Side-chain substitutions in a minibinder against a Clostridiaceae HNH endonuclease

The target was an HNH endonuclease from Clostridiaceae.

Target sequence: MAQRSLRPCKQRGCKNLTRDITGYCLEHIHIYEERKAQRNKHYDKRIRYNKDKKYTKFYHSKEWERLREDILKTYNGIDIYSYYIENKIVIANTVHHIEEIKDNWDKRLDVDNLFPLSDVTHNNIHSLYSKDKKETQRLLVELLERFIKQFGISPLP

Starting binder sequence: MTIEEIIEQYRELAPESAERLEEIFARRKSRKGRSKEELEALERQLAFFEALLKDFRRRLKRQ

Computed backbone of the complex, before any changes:
């Protein structure tokens, strides 16, 4: 293979020569690395912004609002976590995705992935997810199945 | 247990649930424009709240 030509370092004022593909000598290769890191940071920020926009659009969709209302009606407005775990009868006013939509977009409308909670309990659940997400998810699935069986709930199709 | 007795117990335990149950009971008593399917759904909701109350009190006894 032909050896790369020896060229001046790209750093302004540097008199070193380099054969490196970046065009920087060993003293200044960090400039290439800094620029690459900045491009990656910008790309990651833009990707995160676009995903957040997608999730916001979903939560305002008529499809989601209709399903959310149907889930709350299906479980008679009961915060199932408060009922079994906290021994309290509390009204549910939100619907939590057991597998969050950022982690599994395809389950965003799956009825077996949807759990009725109060806002207070929903905040507590996020804290539990931080400690042990998989164990908390298994608990929510178990509580949902128990509630359906115990009270003869007819699940949505 | 009567529906009125169930509602009264919910007033102490869960006031928001008691309010919802009162609305369900009032809608059942009003027969204006309701289909058979709607009335059956209201009856299922009332039965659900009675079952929930009985289960809740039973579970509290075990504590």
């Amino acid at each position: 293979m032909a050896q790369r030509s020896l060229r001046p370092c790209k750093q302004r004022g540097c008199k070193n020569l380099t054969r490196d593909i970046t065009g920087y000598c060993l003293e200044h290769i960090h400039i290439y690395e800094e620029r690459k890191a900045q491009r990656n940071k910008h790309y990651d920020k833009r990707i995160r912004y676009n995903k957040d926009k997608k999730y916001t659009k979903f939560y305002h969709s008529k499809e989601w609002e209709r399903l959310r209302e149907d889930i709350l009606k299906t479980y008679n407005g009961i915060d199932i976590y408060s009922y079994y775990i906290e021994n309290k009868i509390v009204i549910a006013n939100t619907v939590h995705h057991i597998e969050e939509i950022k982690d599994n977009w395809d389950k965003r409308l799956d009825v077996d992935n949807l759990f009725p909670l109060s806002d207070v309990t929903h905040n507590n659940i996020h804290s539990l997810y931080s400690k042990d997400k998989k164990e908390t998810q298994r608990l929510l699935v178990e509580l949902l199945e128990r509630f359906i069986k115990q009270f003869g709930i007819s699940p949505l199709p | 247990m009567t529906i009125e007795e169930i509602i009264e117990q919910y007033r102490e335990l869960a006031p928001e649930s008691a309010e919802r149950l009162e609305e369900i009971f009032a809608r059942r008593k009003s027969r204006k424009g309701r289909s058979k399917e709607e009335l059956e759904a209201l009856e299922r909701q009332l039965a659900f709240f009675e079952a929930l109350l009985k289960d809740f009190r039973r579970r509290l006894k075990r504590q």

All structures and binding outcomes described here were predicted by computation, and none was measured in an assay.

(1) The first round applied S17D and F49L to the starting binder, which served as the reference until a design surpassed it. Binder S17, in helix 2, had grazed target I89 and I91, while F49, in helix 3, had rested against target N76. Our model estimated that the pair greatly diminished binding. D17 only brushed target I89 and V90, L49 made no lasting contact, and binder F48 lost touch with target I153. A charge beside nonpolar residues and the loss of an aromatic ring were both plausible costs, but they could not be separated.

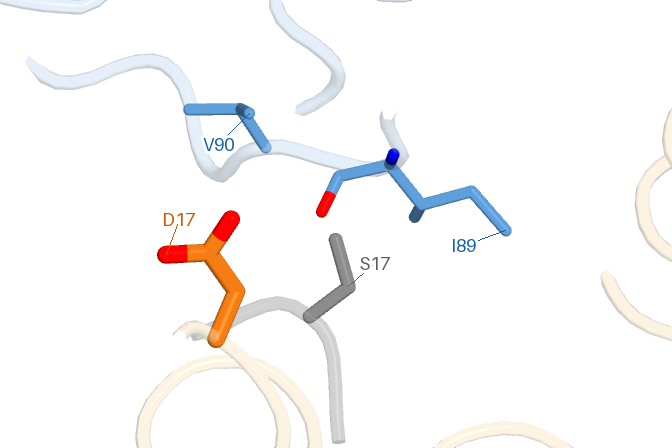
S17D near target I89 and V90, with the old binder laid onto the new pose; in the close-ups, the old side chain is gray, the new one orange and target residues blue. The close-ups each come from a single predicted structure, whose polar contacts are dashed; the description keeps to bonds found in a majority of the models.

(2) The substitution L52D fell in helix 3, where the binder's leucine had nestled among target I78, Y83, F147 and F151 and its backbone had hydrogen-bonded to Y83. The variant was predicted to be a far worse binder than the reference. It could not be placed on the target with confidence, so no new contacts could be assigned. Burying a carboxylate among hydrophobic side chains strips it of water with little in return, which probably explained the result.

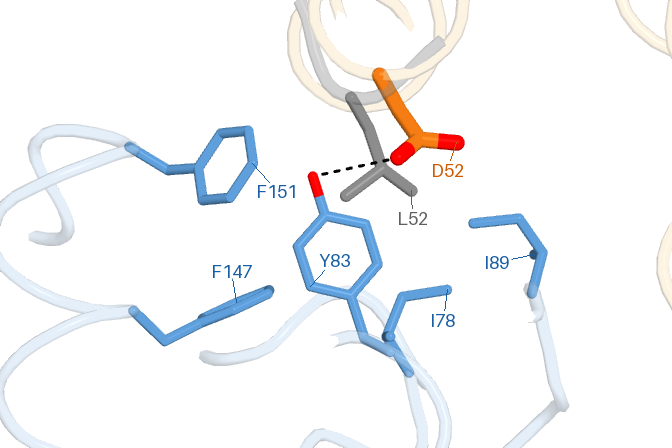
L52D with target I78, Y83, I89, F147 and F151.

(3) Binder L60, near the end of helix 3, had no persistent contact with the target. The substitution evaluated here was L60M, and the resulting design was predicted to bind about as tightly as the reference. The longer methionine reached target N87, but touching a polar loop residue at the edge of the site apparently added little. The leucine was kept.

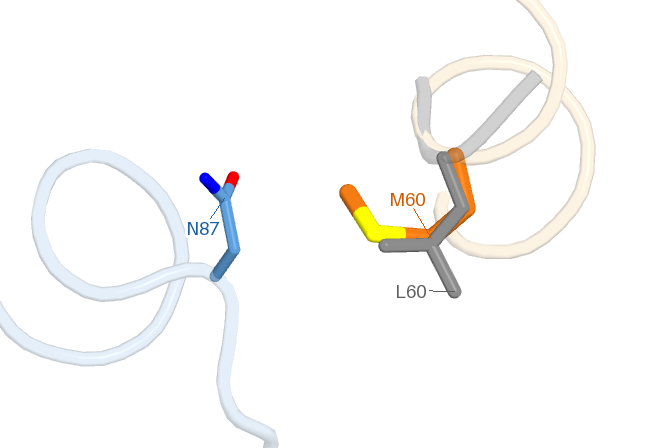
L60M beside target N87.

(4) This round combined L52V and F56K. Binder L52 had occupied the hydrophobic patch around target I78 and F147, and F56, a helical turn further on, had lain against target Y83, N87, K88 and I89. Predicted binding after the substitutions was much worse than that of the reference. V52 touched target Y83, I89 and F151 but no longer reached I78 or F147. K56 met I89 and hydrogen-bonded to the backbone of N87, while losing Y83 and K88. Binder S17 and L21 gained contacts with the target loop at I89 and I91, yet these seemingly could not offset the thinner packing along helix 3. Neither substitution could be blamed alone.

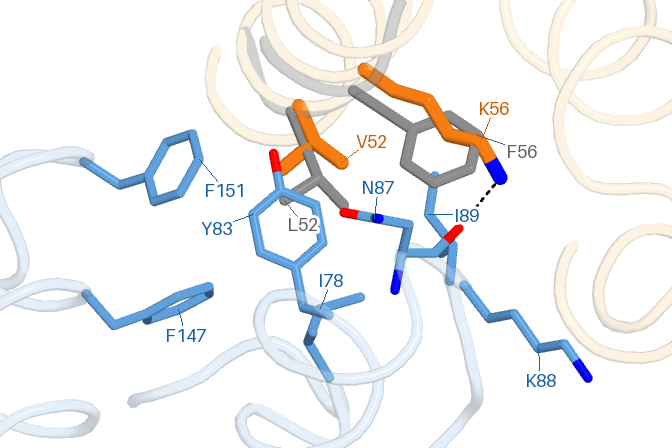
L52V and F56K with target I78, Y83, N87, K88, I89, F147 and F151.

(5) F48L and A51L were introduced together in helix 3. Binder F48 had contacted target N76, I78, F147, F151 and I153, and A51 had sat against F151. The variant's computed affinity appeared far lower than that of the reference. L48 retained N76, F151 and I153 but lost I78 and F147, while L51 reached nothing beyond F151. New contacts from binder S17 and Q45 brought no rescue. Leucine may have filled the patch less completely than the flat phenyl ring, although extra bulk at position 51 could also have contributed.

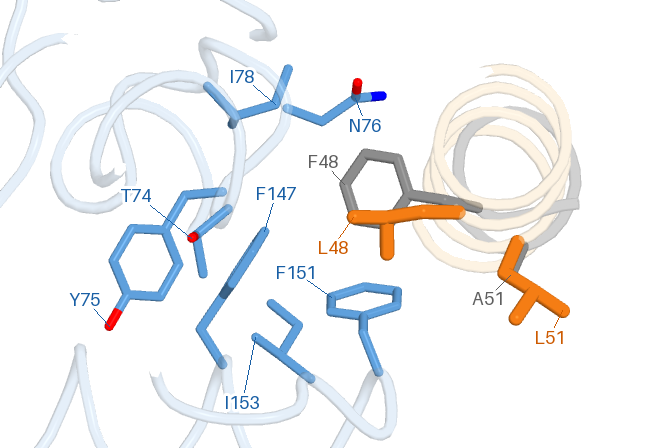
F48L and A51L with target residues including N76, I78, F147, F151 and I153.

(6) F48Q, made alone, replaced the binder ring that had spanned the target surface from N76 and I78 to F147, F151 and I153. Our model estimated that it sharply diminished binding. Q48 formed a hydrogen bond to target N76 and gave up all the hydrophobic contacts. This single substitution suggested that the value of position 48 lay in covering nonpolar surface, for which a polar bond was a poor exchange.

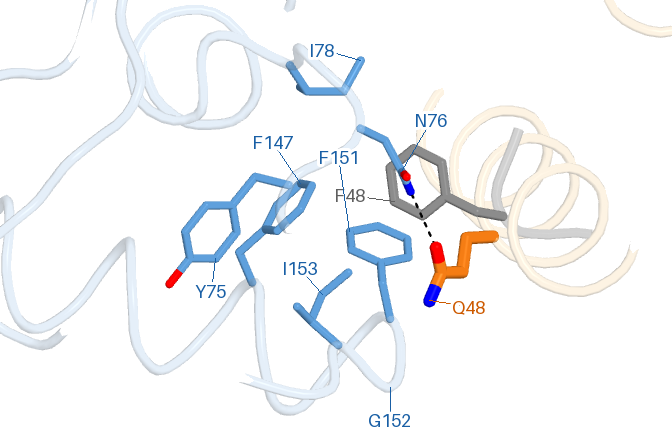
F48Q with target residues including N76, I78, F147, F151 and I153.

(7) The next round paired F48Y with F49K. Both binder phenylalanines had touched target N76, and F48 had also covered the adjoining hydrophobic patch. Against this target, the variant was predicted to be a worse binder than the reference. It adopted a different pose, with Y48 only skimming target E69 and K73 and K49 lying against I91. The added hydroxyl or the new charge may have disfavored the original arrangement, but with the whole binder repositioned, the contacts could not show which.

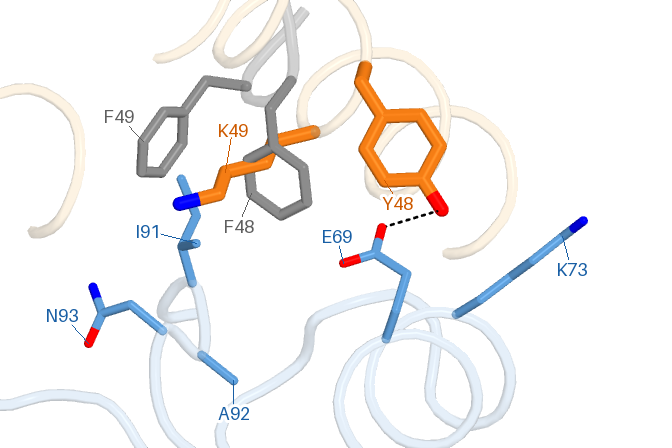
F48Y and F49K with target residues including E69, K73 and I91, the old binder laid onto the new pose.

(8) R20Y was combined with F48Q. Binder R20, in helix 2, had leaned on target I91, and F48 had lain against the cluster that included target I78, F147 and F151. The resulting design was expected to bind far more loosely than the reference. Y20 kept the I91 contact, and Q48 hydrogen-bonded to target N76 and the backbone of G152. Binder S17 also met I91, and Q45 bonded to N76. Since F48Q alone had produced a large predicted loss, the missing ring was probably explanation enough, and little could be learned about Y20.

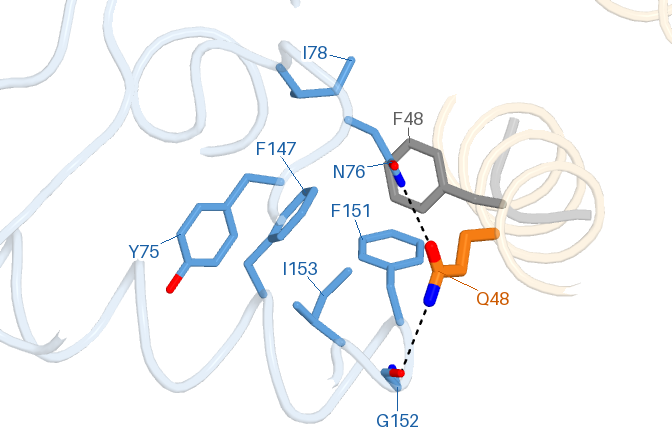
F48Q with target residues including N76, I78, F147, F151 and G152.

(9) D55L altered a helix 3 residue that had hydrogen-bonded to target Y83 and Q150 while touching F151. Modelled binding after this substitution was much worse than that of the reference. L55 lay against Q150 and F151, but its side chain could form no hydrogen bonds. The pose shifted, separating binder R20 from target I91 and binder F48 from target I153. The aspartate's bonds had probably helped fix the position of the helix, a role that added hydrophobicity could not fill.

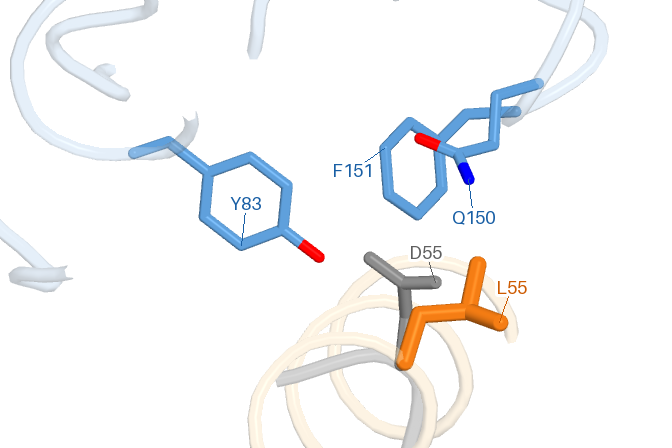
D55L with target Y83, Q150 and F151.

(10) R58M and R59P changed adjacent residues late in helix 3. Binder R58 had only grazed target Q150. R59 had rested on target Y84 and hydrogen-bonded to N87 and the backbones of Y83 and Y84, despite lying near the similarly charged target R146. The variant's predicted affinity was lower than that of the reference. Neither new residue held a contact with the target. Losing the R59 bonds and placing a proline in a helix seemed the likeliest causes, although R58M was not tested separately.

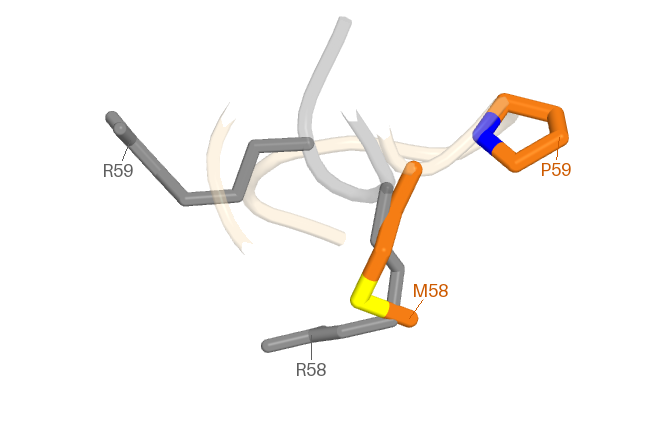
R58M and R59P, with the old binder laid onto the new pose and no target residue near enough to be drawn.

(11) S17V exchanged the helix 2 serine that had made only glancing contact with target I89 and I91. Our model estimated that it boosted binding. V17 settled against I91, and a small nonpolar side chain plausibly suited this isoleucine-bearing loop better than a hydroxyl did. That reading also fitted the poor showing of the variant containing D17. The S17V design became the reference.

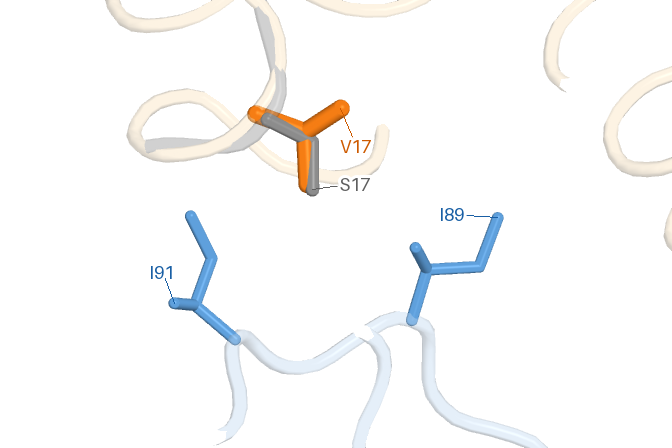
S17V beside target I89 and I91.

(12) F49S and L52M were then made together. In the new reference, binder F49 touched target N76 and I78, and L52 contacted target I78, Y83, I89, F147 and F151. The variant was computed to be a worse binder than the reference. S49 hydrogen-bonded to N76 but lost I78, while M52 kept the leucine's side-chain partners without the backbone bond to Y83. Reduced nonpolar cover at position 49, a less exact fit by the flexible methionine, or both could have been responsible.

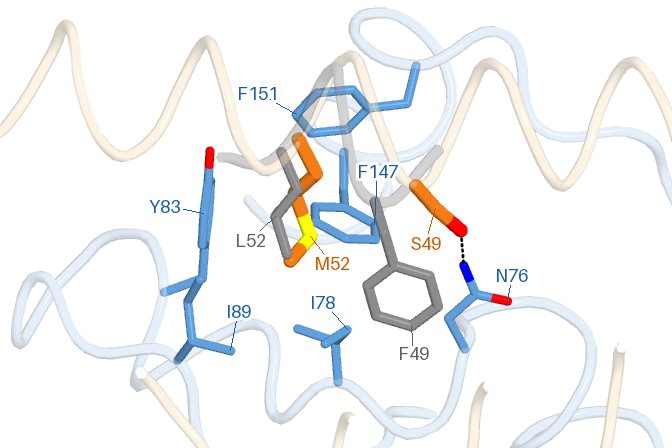
F49S and L52M with target N76, I78, Y83, I89, F147 and F151.

(13) Binder Q45, in helix 3, had lain just within reach of target N76. Q45R was evaluated, and the resulting design was predicted to bind about as tightly as the reference. R45 formed a hydrogen bond to N76. Such a bond at the rim of an interface competes with water and restrains a flexible side chain, which may explain why no benefit emerged. The substitution was not carried forward.

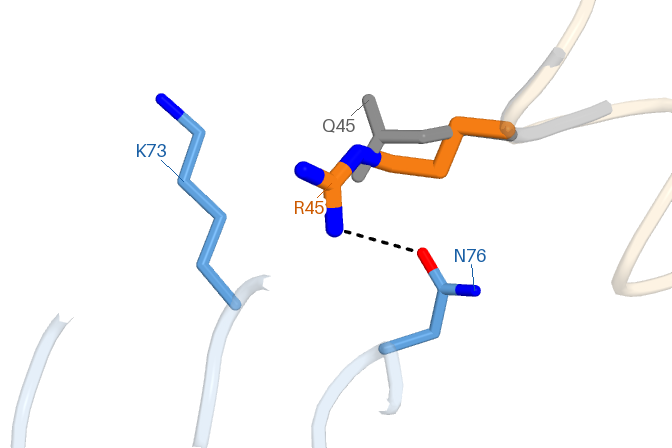
Q45R with target K73 and N76.

(14) A51S added a hydroxyl to the small helix 3 residue that had sat against target F151. Predicted binding after this substitution was on par with that of the reference. S51 preserved the F151 contact, suggesting that a similarly compact side chain could serve here even if somewhat polar. The alanine remained.

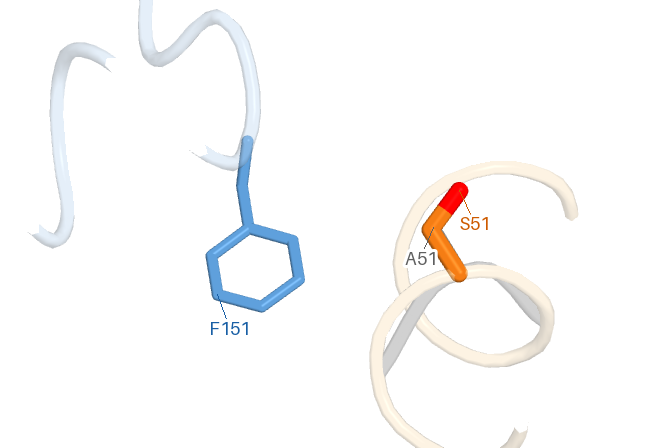
A51S against target F151.

(15) This round paired E16T, in helix 2, with Q63M, at the binder's C-terminus. In the reference, E16 had only brushed target I91, and Q63 had made similarly faint contact with target N87. The variant's modelled affinity appeared about the same as that of the reference. T16 stayed marginal to I91, while M63 lay against N87. As in round 3, a methionine beside N87 came with no evident gain, and neither substitution was retained.

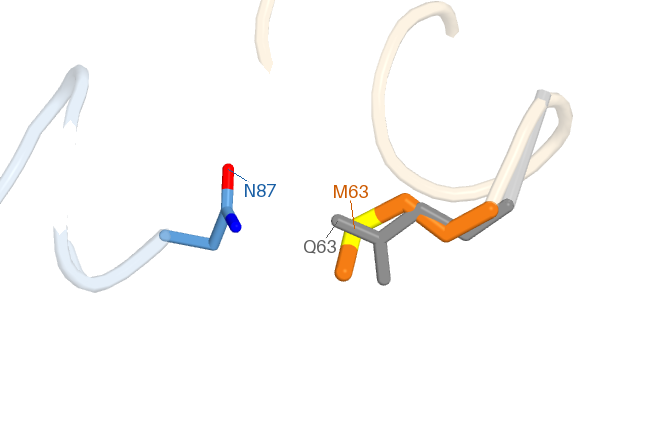
Q63M beside target N87.

(16) F56H replaced the binder ring that had contacted target Y83, N87, K88 and I89. Our model estimated that it left binding essentially unchanged. H56 kept the I89 contact and the hydrogen bond from its own backbone to Y83, but lost the other packing. A smaller, more polar ring thus seemed sufficient, perhaps because the retained interactions were the ones that mattered most. The reference kept F56.

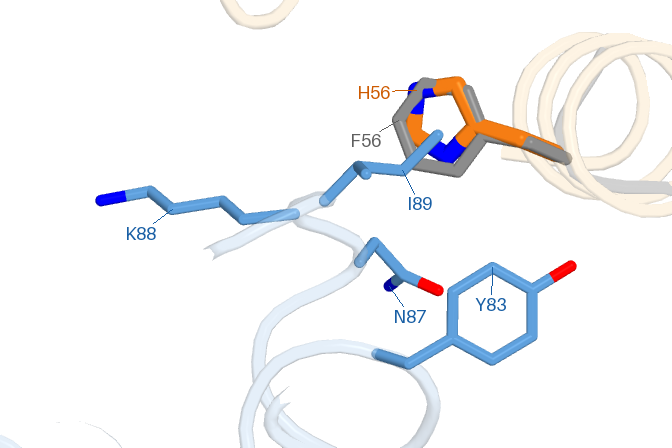
F56H with target Y83, N87, K88 and I89.

(17) L13V, in helix 1, was combined with L21V, in helix 2. Neither binder leucine had been in regular contact with the target. The variant was predicted to be a better binder than the reference. V13 came lightly against target I89, and V21 remained off the interface. Binder V17 now reached I89 as well as I91, while L52 lost target F147. The smaller side chains may have let the helices settle differently against the target loop, but the contacts did not clearly explain the gain or assign it to either substitution. Both were carried into the new reference.

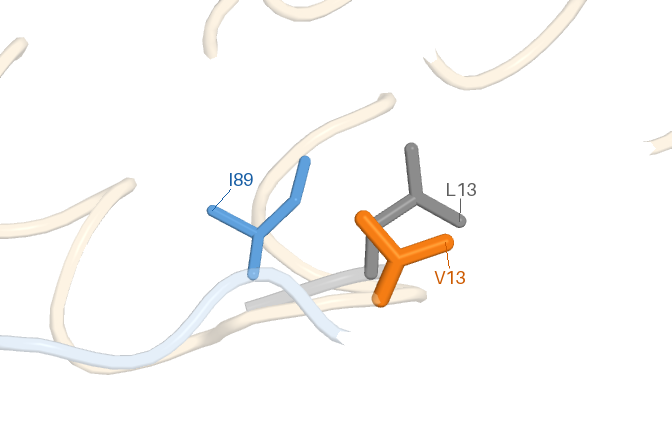
L13V near target I89.

(18) Binder A14, in the loop between helices 1 and 2, had rested on target I89. With A14S, the design was expected to bind about as tightly as the reference. S14 kept that contact and added a hydrogen bond to the I89 backbone, while binder E16 moved against target I91. The new bond may only have repaid the cost of drawing the hydroxyl out of water, and the substitution was not adopted.

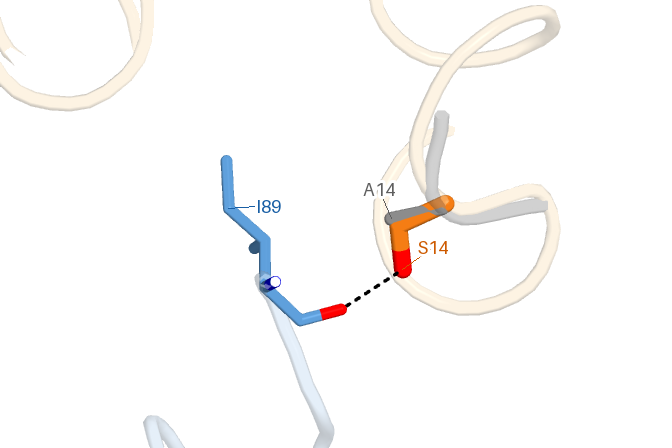
A14S beside target I89.

(19) Q45R was paired with F56Y. Binder Q45 had grazed target N76, and F56 had lain against target Y83, N87, K88 and I89. Computed binding after these substitutions was on par with that of the reference. R45 hydrogen-bonded to target N76 and the backbone of K73. Y56 kept Y83 and I89 and bonded to the backbone of N87, but no longer touched K88. Extra hydrogen bonds at the periphery again appeared to offer little, and the reference stood.

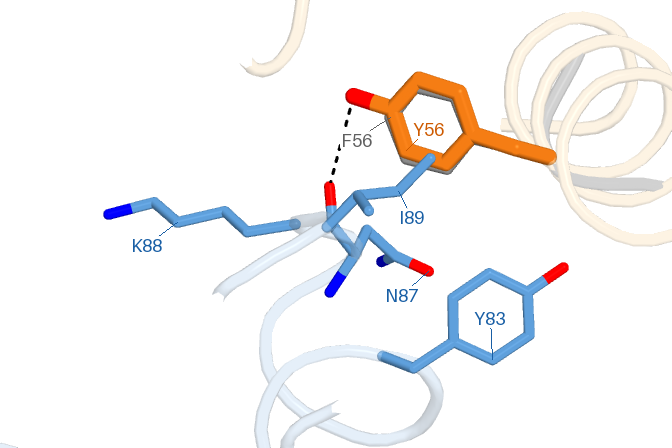
F56Y with target Y83, N87, K88 and I89.

The best design was that of round 17, which carried L13V, S17V and L21V. It was predicted to bind better than the starting binder, and its interface was modelled with confidence.

Final binder sequence: MTIEEIIEQYREVAPEVAERVEEIFARRKSRKGRSKEELEALERQLAFFEALLKDFRRRLKRQ

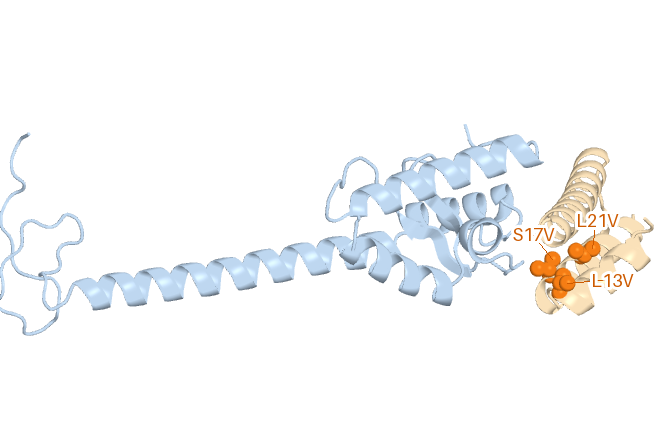
The final complex, with the target in pale blue, the binder in pale orange and the side chains that differ from the start as orange spheres.

The predictions favored a binder whose helix 3 covered the hydrophobic patch formed by target I78, Y83, F147, F151 and I153, using phenylalanine at position 48 and leucine at 52. Beside this core, they favored D55, hydrogen-bonded to target Y83 and Q150. They also supported keeping F49 against target N76, and R59 bonded to target N87 and the backbones of Y83 and Y84, although these two positions were changed only alongside others.

A second contact area was the target loop bearing I89 and I91, met by binder Y10, A14, V17 and R20, the last also bonding to the backbone of target N76. Here the predictions preferred valine to serine at position 17, and valines to leucines at 13 and 21 as a pair. Position 56 accepted phenylalanine, histidine or tyrosine, and positions 14 and 51 accepted alanine or serine.

The changes most clearly disfavored were a polar side chain at binder position 48, a negative charge at 52 and a nonpolar replacement for D55. Smaller hydrophobic residues at 48 or 52 and proline at 59 also warranted caution, though each was seen only in combination. Added contacts at the rim, with target K73, N76 or N87, brought no predicted gain and did not make up for lost hydrophobic cover.